Interviewer: The target is threonylcarbamoyl-AMP synthase from Gammaproteobacteria.

Target sequence: MANNGSTNLRRAADTVQAGGVIAYPTETVWGFGCDPDNANAVKRLLALKQRPVEKGLILLAASPLQFAPYLEGLDDSLISKFSQPAPSPITWLVPDNGRAKACVKGDFDSVALRVSTSKLVVDLCHLVGGPIVSTSANATGQPTCEGAEQIRRYFGDAGPDFILPGELNPNTKPSEIRDLISDKVIRGA

Starting minibinder: MSDAAQERVAAVLERLFQNHRAEIIRMHAEGSLNEEDFQEVIGPWRRAHARFLERVARNRREARARR

Backbone model:
């Protein structure tokens, strides 16, 4: 049966699909998110954080299938590698094939992609029908907010258009970042 | 890529399709997707999976022809 959780999830998805910015808990930190294909939404998200466009952003998705357009052009062995489950979350740096907007990719020749292990994020991405932007919920130079109340207090009326209720899993930590082609670990978990 | 490697990749990709489908079915059973939303979400999956199965079948036919 539907409950406040289902209504909130639908509202977050509708906000993303309308070009709004949301805050939501991920498997690592609270993040800001938006539609990666809506350049105005991405620019609003970057402005909220005061983040330079050249820094790039991470995309989250419910499954590797939602990243299929970003993986086009890779041979099947690399798609298989990207798709394999891992003991902990991995953000893969995937060669840019032109699919990501410049404001998402930043000044890199790769795009950062993570298949989420959070049920809430997985369900959100299924409702949205594709990947969503993810970046920590903080202004540049500040600690990441740890919950909806800190986000409301810090950002006020200038904050995200909707804060999806939820909680981080205990003992969350940043994902590992690896280059898909070279398998080089860029940042350990 | 060898025929054996092609089969291993196909198996990984089939598991991916089934895990993705299982998530959609779970959301429907839990009430996170109403019937209309479920049909809109599962439709693209069905089409993508059908294309994948045809590609696998074609690859197997071509592998047999190379013997």
């Amino acid at each position: 049966m539907a409950n406040n959780g289902s209504t909130n999830l639908r509202r977050a998805a509708d906000t993303v699909q309308a070009g709004g910015v949301i805050a939501y808990p991920t498997e690592t930190v609270w993040g800001f998110g938006c539609d990666p294909d809506n350049a105005n939404a991405v620019k609003r998200l970057l402005a909220l954080k005061q983040r330079p466009v050249e820094k790039g952003l991470i995309l989250l998705a419910a499954s590797p299938l939602q990243f299929a357009p970003y993986l086009e052009g890779l041979d099947d062995s690399l798609i298989s590698k990207f798709s394999q489950p891992a003991p902990s979350p991995i953000t893969w740096l995937v060669p840019d094939n032109g699919r990501a907007k410049a404001c998402v990719k930043g000044d890199f020749d790769s795009v950062a992609l993570r298949v989420s292990t959070s049920k809430l994020v997985v369900d959100l991405c299924h409702l949205v029908g594709g990947p969503i932007v993810s970046t920590s919920a903080n202004a540049t130079g500040q600690p990441t907010c740890e919950g909806a109340e800190q986000i409301r207090r810090y950002f006020g009326d200038a904050g995200p258009d909707f804060i999806l209720p939820g909680e981080l899993n205990p003992n969350t930590k940043p994902s590992e970042i690896r280059d898909l082609i070279s398998d080089k670990v860029i940042r350990g978990a | 890529m060898s025929d054996a490697a092609q089969e291993r990749v196909a198996a990984v990709l089939e598991r991916l399709f089934q895990n993705h489908r299982a998530e959609i079915i779970r959301m429907h059973a839990e009430g996170s997707l109403n019937e209309e939303d479920f049909q809109e979400v599962i439709g693209p999956w069905r089409r993508a999976h059908a294309r994948f199965l045809e590609r696998v079948a074609r690859n197997r036919r071509e592998a047999r022809a190379r013997r």

Designer: Every structure and outcome here is a computed prediction, and none is an experimental measurement.

Interviewer: The first variant changes His20 to Phe and Glu23 to Asp in the binder's first helix. His20 hydrogen-bonds to target Ser63 and touches Leu65 and His126, while Glu23 rests on target Val122 and hydrogen-bonds to His126. After these edits, how well does it bind?

Designer: Probably far less well than before, with no reliable placement on the target. Phe lacks histidine's hydrogen-bonding groups and Asp has less reach than Glu, so either could be responsible. The starting design remains the current lead.

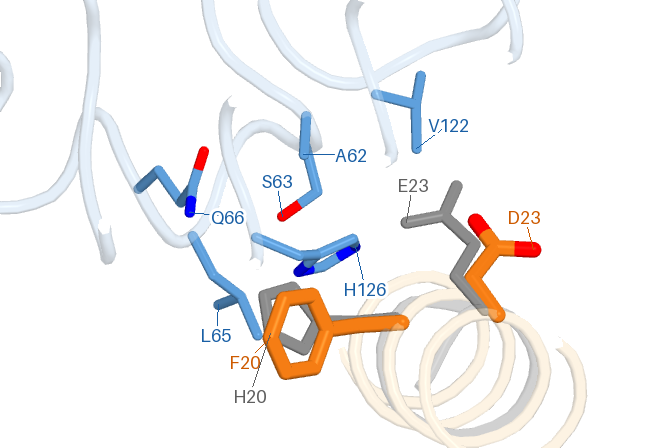
His20 to Phe and Glu23 to Asp, overlaid on the earlier pose near target Ser63, Leu65, Val122 and His126, with old side chains gray, new ones orange and target residues blue. Only one of the repeated predictions is pictured each time, with dashes for its possible hydrogen bonds; a bond that most other predictions lack is treated as absent in the text.

Interviewer: Binder Met27, in the first helix, lies against target Asp123 and His126. Following Met27 to Ala, how does binding compare with the current lead?

Designer: It is predicted to be far worse, and the pose is uncertain. Alanine removes most of a long nonpolar side chain, whose support this version of the binder appears to need.

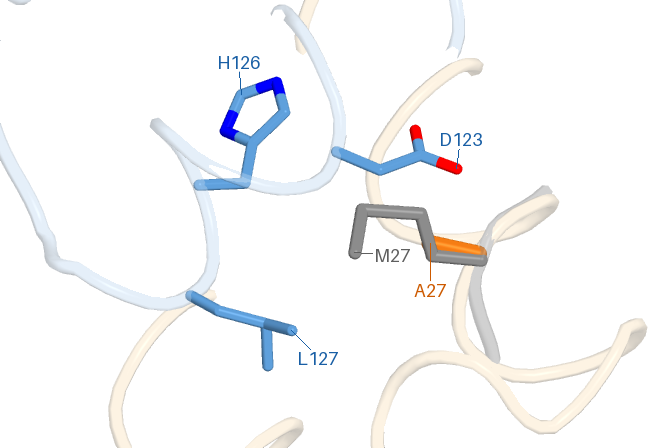
Met27 to Ala, overlaid on the earlier pose near target Asp123, His126 and Leu127.

Interviewer: Next door, binder Arg26 forms a salt bridge with target Asp123 and lies against the like-charged Lys119. Does Arg26 to Gly make the binder stickier?

Designer: No, it is predicted to be much less sticky, with no dependable pose. Losing the salt bridge may outweigh any relief from repulsion, and glycine also tends to loosen a helix.

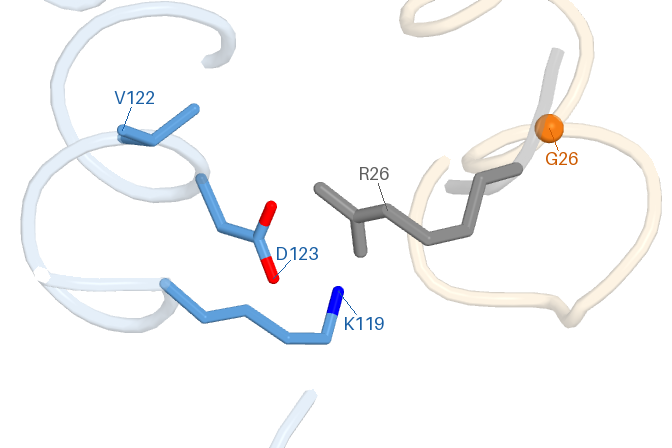
Arg26 to Gly, with target Lys119, Val122 and Asp123.

Interviewer: Take Glu23 to Gly with Val41 to Ile. Glu23 contacts target Val122 and His126, while Val41, in the binder's second helix, only grazes His126. If these were the only differences from the current lead, would binding remain the same?

Designer: No, it would be expected to drop sharply, and no clear pose emerges. Glycine cannot supply the side-chain hydrogen bond to His126, a plausible cause, though the bulkier Ile41 could contribute.

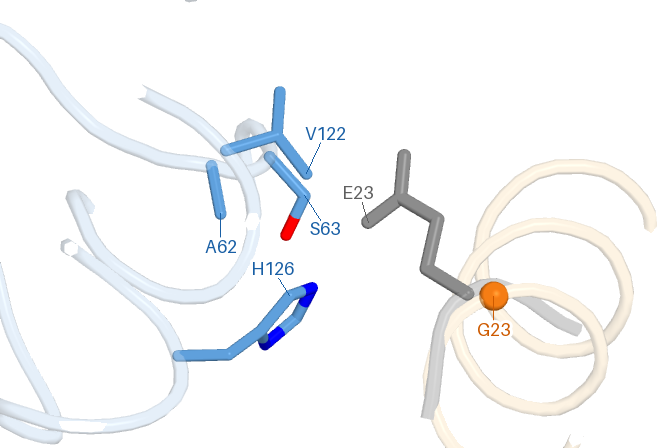
Glu23 to Gly, overlaid on the earlier pose near target Val122 and His126.

Interviewer: Binder Glu23 bonds to target His126, and Asp37, in the second helix, forms a salt bridge with target Arg10. What happens to affinity with Glu23 to Gln and Asp37 to Glu?

Designer: Predicted affinity falls, and the new contacts are uncertain. Both edits are conservative, one removing a charge and the other lengthening an acid, and this pairing cannot separate their effects.

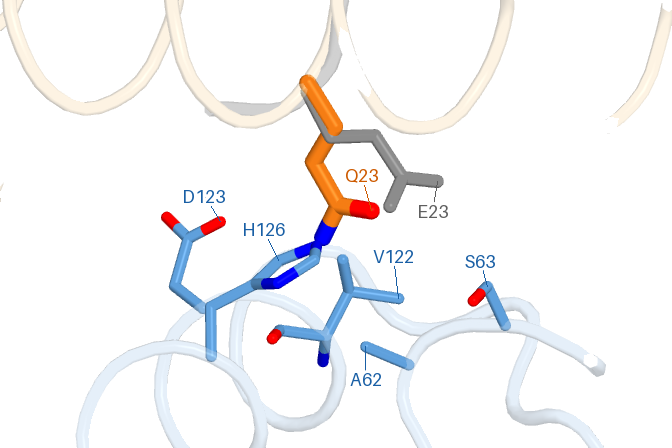
Glu23 to Gln, overlaid on the earlier pose near target Val122, Asp123 and His126.

Interviewer: In the binder's first helix, Leu13 brushes target Ile79, and Leu16 sits on target Pro64 and Leu65. After Leu13 to Val and Leu16 to Lys, how well does it bind?

Designer: Probably far less well, and it finds no convincing placement. Lysine would bring a charge to a nonpolar patch, while valine is shorter than leucine and less suited to a helix. Either may hurt.

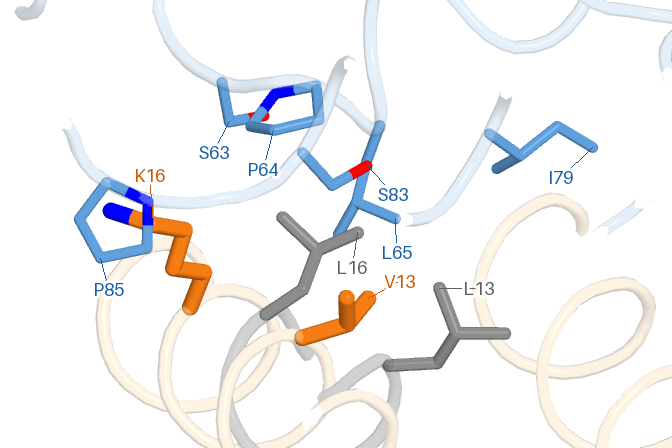
Leu16 to Lys and Leu13 to Val, with target Pro64, Leu65 and Ile79.

Interviewer: Binder Glu23 and Met27 both touch target His126, along with Val122 and Asp123 respectively. Following Glu23 to Gln and Met27 to Ala together, how does binding compare with the current lead?

Designer: It is modelled as far worse, again without a trustworthy pose. That resembles Met27 to Ala alone, so Gln23 apparently does not make up for the missing methionine.

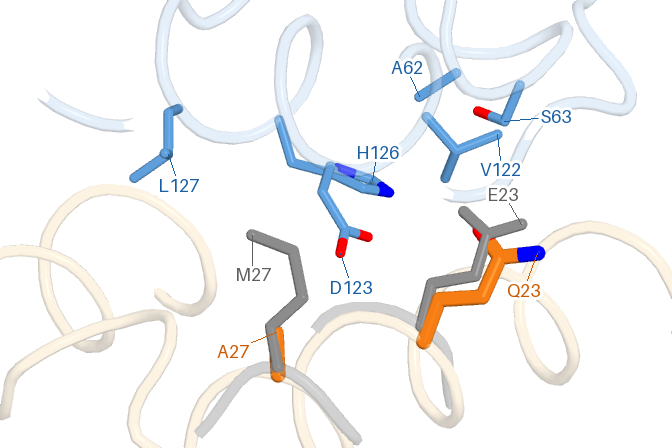
Glu23 to Gln and Met27 to Ala, overlaid on the earlier pose near target Val122, Asp123 and His126.

Interviewer: Does Glu23 to Ile alone, at that contact with target Val122 and His126, make the binder stickier?

Designer: No, it is predicted to be far less sticky, and its position is unresolved. Isoleucine might suit Val122, but it cannot hydrogen-bond to His126, which suggests that this position needs a polar tip.

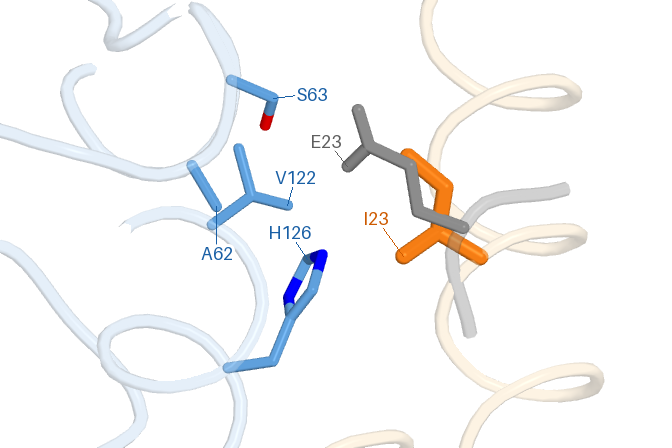
Glu23 to Ile, with target Ala62, Ser63, Val122 and His126.

Interviewer: Now pair Glu23 to Gln with Pro44 to Arg. Glu23 meets target Val122 and His126, while Pro44, in the binder's second helix, has no consistent partner. With only those differences, would binding remain the same?

Designer: No, it would be expected to increase, and this variant becomes the current lead. Gln23 keeps the hydrogen bond to His126, and Arg44 bonds to the target backbone at His126 and Leu127. Binder Glu40 gains a salt bridge with target Arg10, and some packing is traded elsewhere. Replacing proline may steady the helix as well as add reach, but neither edit appears alone.

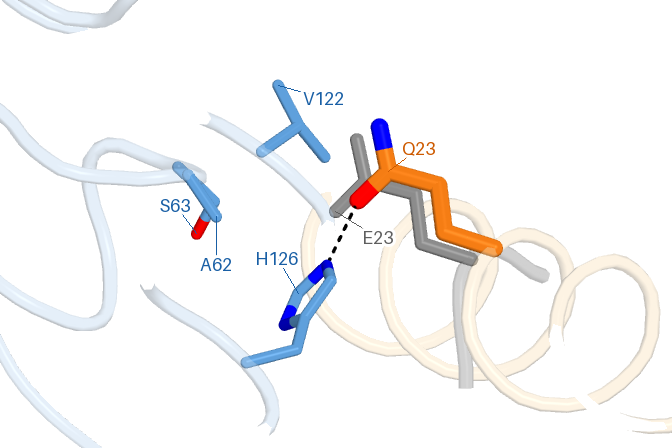
Glu23 to Gln, with target Ala62, Ser63, Val122 and His126.

Interviewer: What happens to affinity with Glu40 to Gln, at that second-helix salt bridge to target Arg10?

Designer: Predicted affinity holds about steady, so the edit is not kept. Gln40 has no lasting contact, and binder Val41 and Arg44 let go of target Leu127, while Gln23 gains contacts with target Ala62, Val122 and His126. The bridge seems dispensable, or those gains offset it.

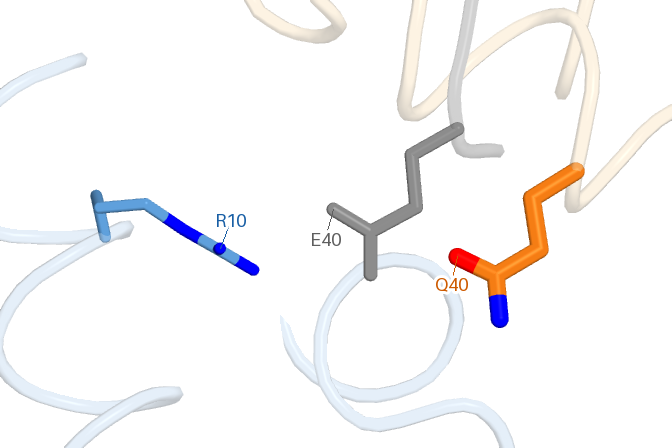
Glu40 to Gln, with target Arg10.

Interviewer: Binder Asp37 also pairs with target Arg10, and it leans on Leu127. After Asp37 to Gln, how well does the design bind?

Designer: Probably far less well than before, with no credible pose. The charge at 37 seems more important than the one at 40. The earlier variant containing Glu37 also fares worse, so length may matter too.

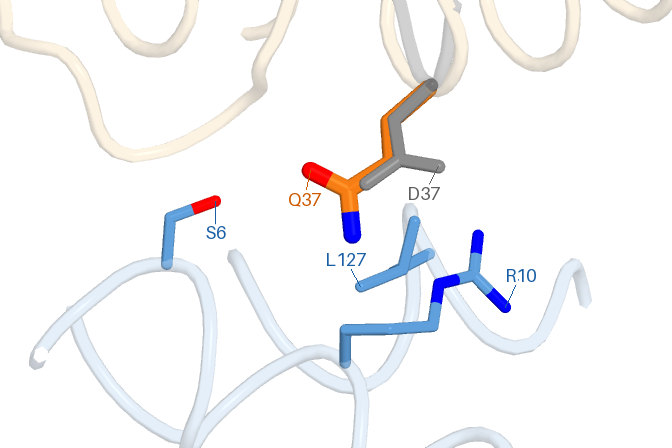
Asp37 to Gln, overlaid on the earlier pose near target Ser6, Arg10 and Leu127.

Interviewer: Phe17, in the binder's first helix, rests on target Leu65. Following Phe17 to Ala, how does binding compare with the current lead?

Designer: It is predicted to be worse. Ala17 hardly reaches Leu65, binder Leu16 loses target Pro64 and Leu65, and the Glu40 salt bridge goes, although contacts form nearer the binder's N-terminus. The large ring probably helps seat the helix on this nonpolar patch.

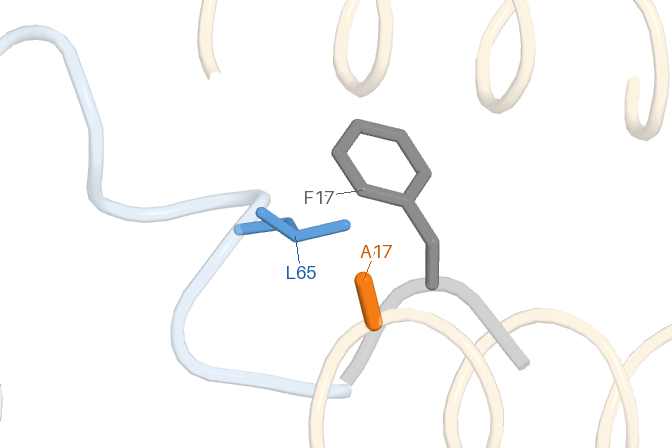
Phe17 to Ala, with target Leu65.

Interviewer: Binder Met27 touches target Asp123 and His126, and Asp37 engages target Arg10 and Leu127. Do Met27 to Arg and Asp37 to Trp make the binder stickier?

Designer: No, it is computed to be far less sticky. The binder takes a different pose, in which neither new residue holds a contact. Losing the acid at 37 could be enough, though the added bulk or the charge at 27 may also interfere.

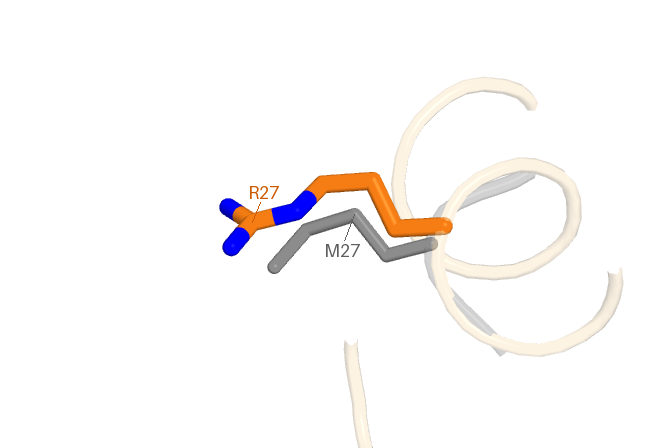
Met27 to Arg, with the old binder overlaid on the new pose and no target residue close enough to draw.

Interviewer: Suppose Met27 to Ala, beside target Asp123 and His126, were the only difference from the current lead, which carries Gln23 and Arg44. Would binding remain the same?

Designer: No, it would be expected to increase, and Ala27 joins the current lead. It only skims Asp123, but binder Gln23 and Ile24 settle against His126 and Ser32 hydrogen-bonds to Asp123, while Arg44 loses its bond to target Leu127. The earlier Gln23 and Ala27 variant differs from this one only in having Pro44. Arg44 may therefore anchor the binder well enough for a small residue at 27 to let its neighbors close in.

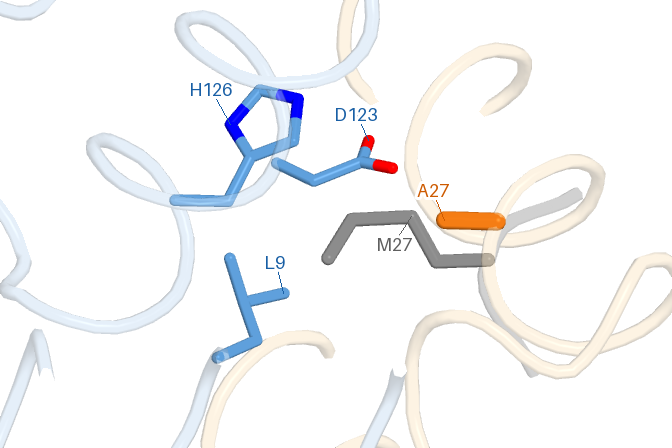
Met27 to Ala, with target Leu9, Asp123 and His126.

Interviewer: Binder Gln23 now touches target Val122 and bonds to His126, while Val41 lies against target His126 and Leu127. What happens to affinity with Gln23 to Ser and Val41 to Leu?

Designer: Modelled affinity stays about level, and the current lead is unchanged. Ser23 keeps the His126 hydrogen bond, Leu41 touches only His126, and the pose shifts, moving binder His20 from target His126 to Ser63. The hydrogen bond at 23 may matter more than side-chain size.

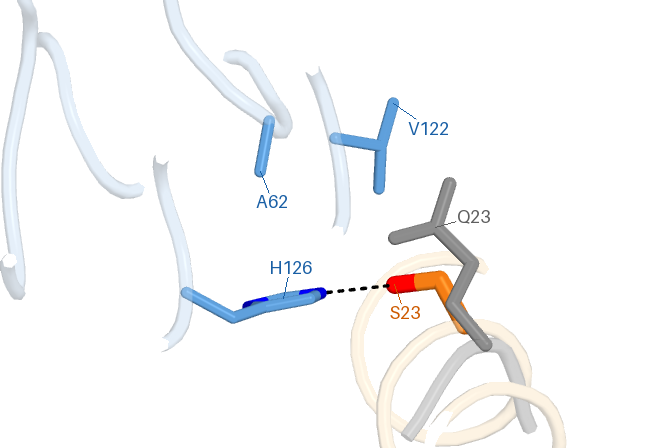
Gln23 to Ser, with target Ala62, Val122 and His126.

Interviewer: Binder Leu13 now just brushes target Leu65, and Ser32, in the loop between the binder's helices, hydrogen-bonds to target Asp123. After Leu13 to Met and Ser32 to Arg, how well does it bind?

Designer: Probably far better than before, and both edits are kept. Met13 nestles against target Ala68 and Ile79, and Arg32 forms a salt bridge with Asp123 despite lying against the positive Lys119. The pose shifts, pairing binder Arg8 with target Asp76 and taking His20 off target His126. Methionine's flexible reach and the new charge pairs plausibly help, though the credit cannot be divided.

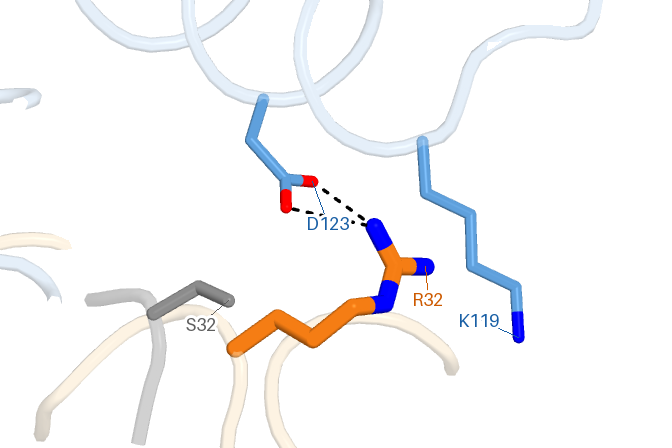
Ser32 to Arg, with target Lys119 and Asp123.

Interviewer: Which design ranks highest overall?

Designer: That one, which is predicted to bind far better than the start, with a confidently modelled interface. It carries Leu13 to Met, Glu23 to Gln, Met27 to Ala, Ser32 to Arg and Pro44 to Arg.

Its sequence: MSDAAQERVAAVMERLFQNHRAQIIRAHAEGRLNEEDFQEVIGRWRRAHARFLERVARNRREARARR

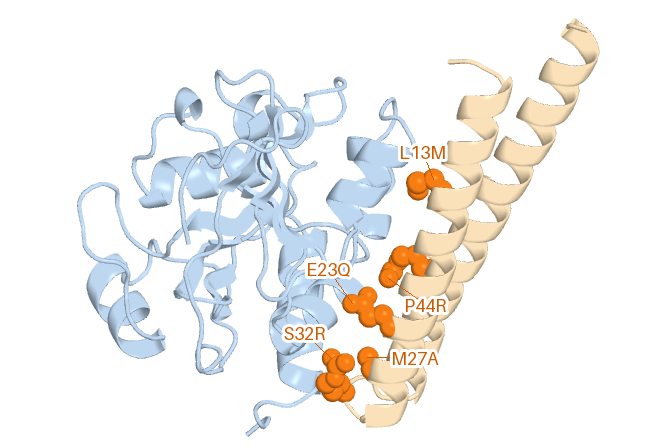
The whole final complex, with the target pale blue, the binder pale orange and side chains that differ from the start as orange spheres.

Interviewer: What does this target want from a binder?

Designer: The predictions favor sizable nonpolar side chains at binder positions 13, 16 and 17, covering target Pro64, Leu65, Ala68 and Ile79, with His20 alongside. Around target His126, they favor a hydrogen-bonding residue such as Gln at 23, nonpolar packing from 24 and 41, and Arg at 44 reaching the backbone. The preferred design also matches charges, pairing binder Asp37 with target Arg10, Arg32 with Asp123, Glu30 with Lys119 and Arg8 with Asp76. The acid at 40 appears optional.

They disfavor replacing Asp37, trimming Phe17 to Ala and, in the starting design, Ile at 23 or Gly at 26. Lys16, Phe20, Asp23, Gly23 and Arg27 are suspect, though seen only in paired edits. Ala at 27 is favored only with Arg44 present, so judge that edit together with the rest of the interface.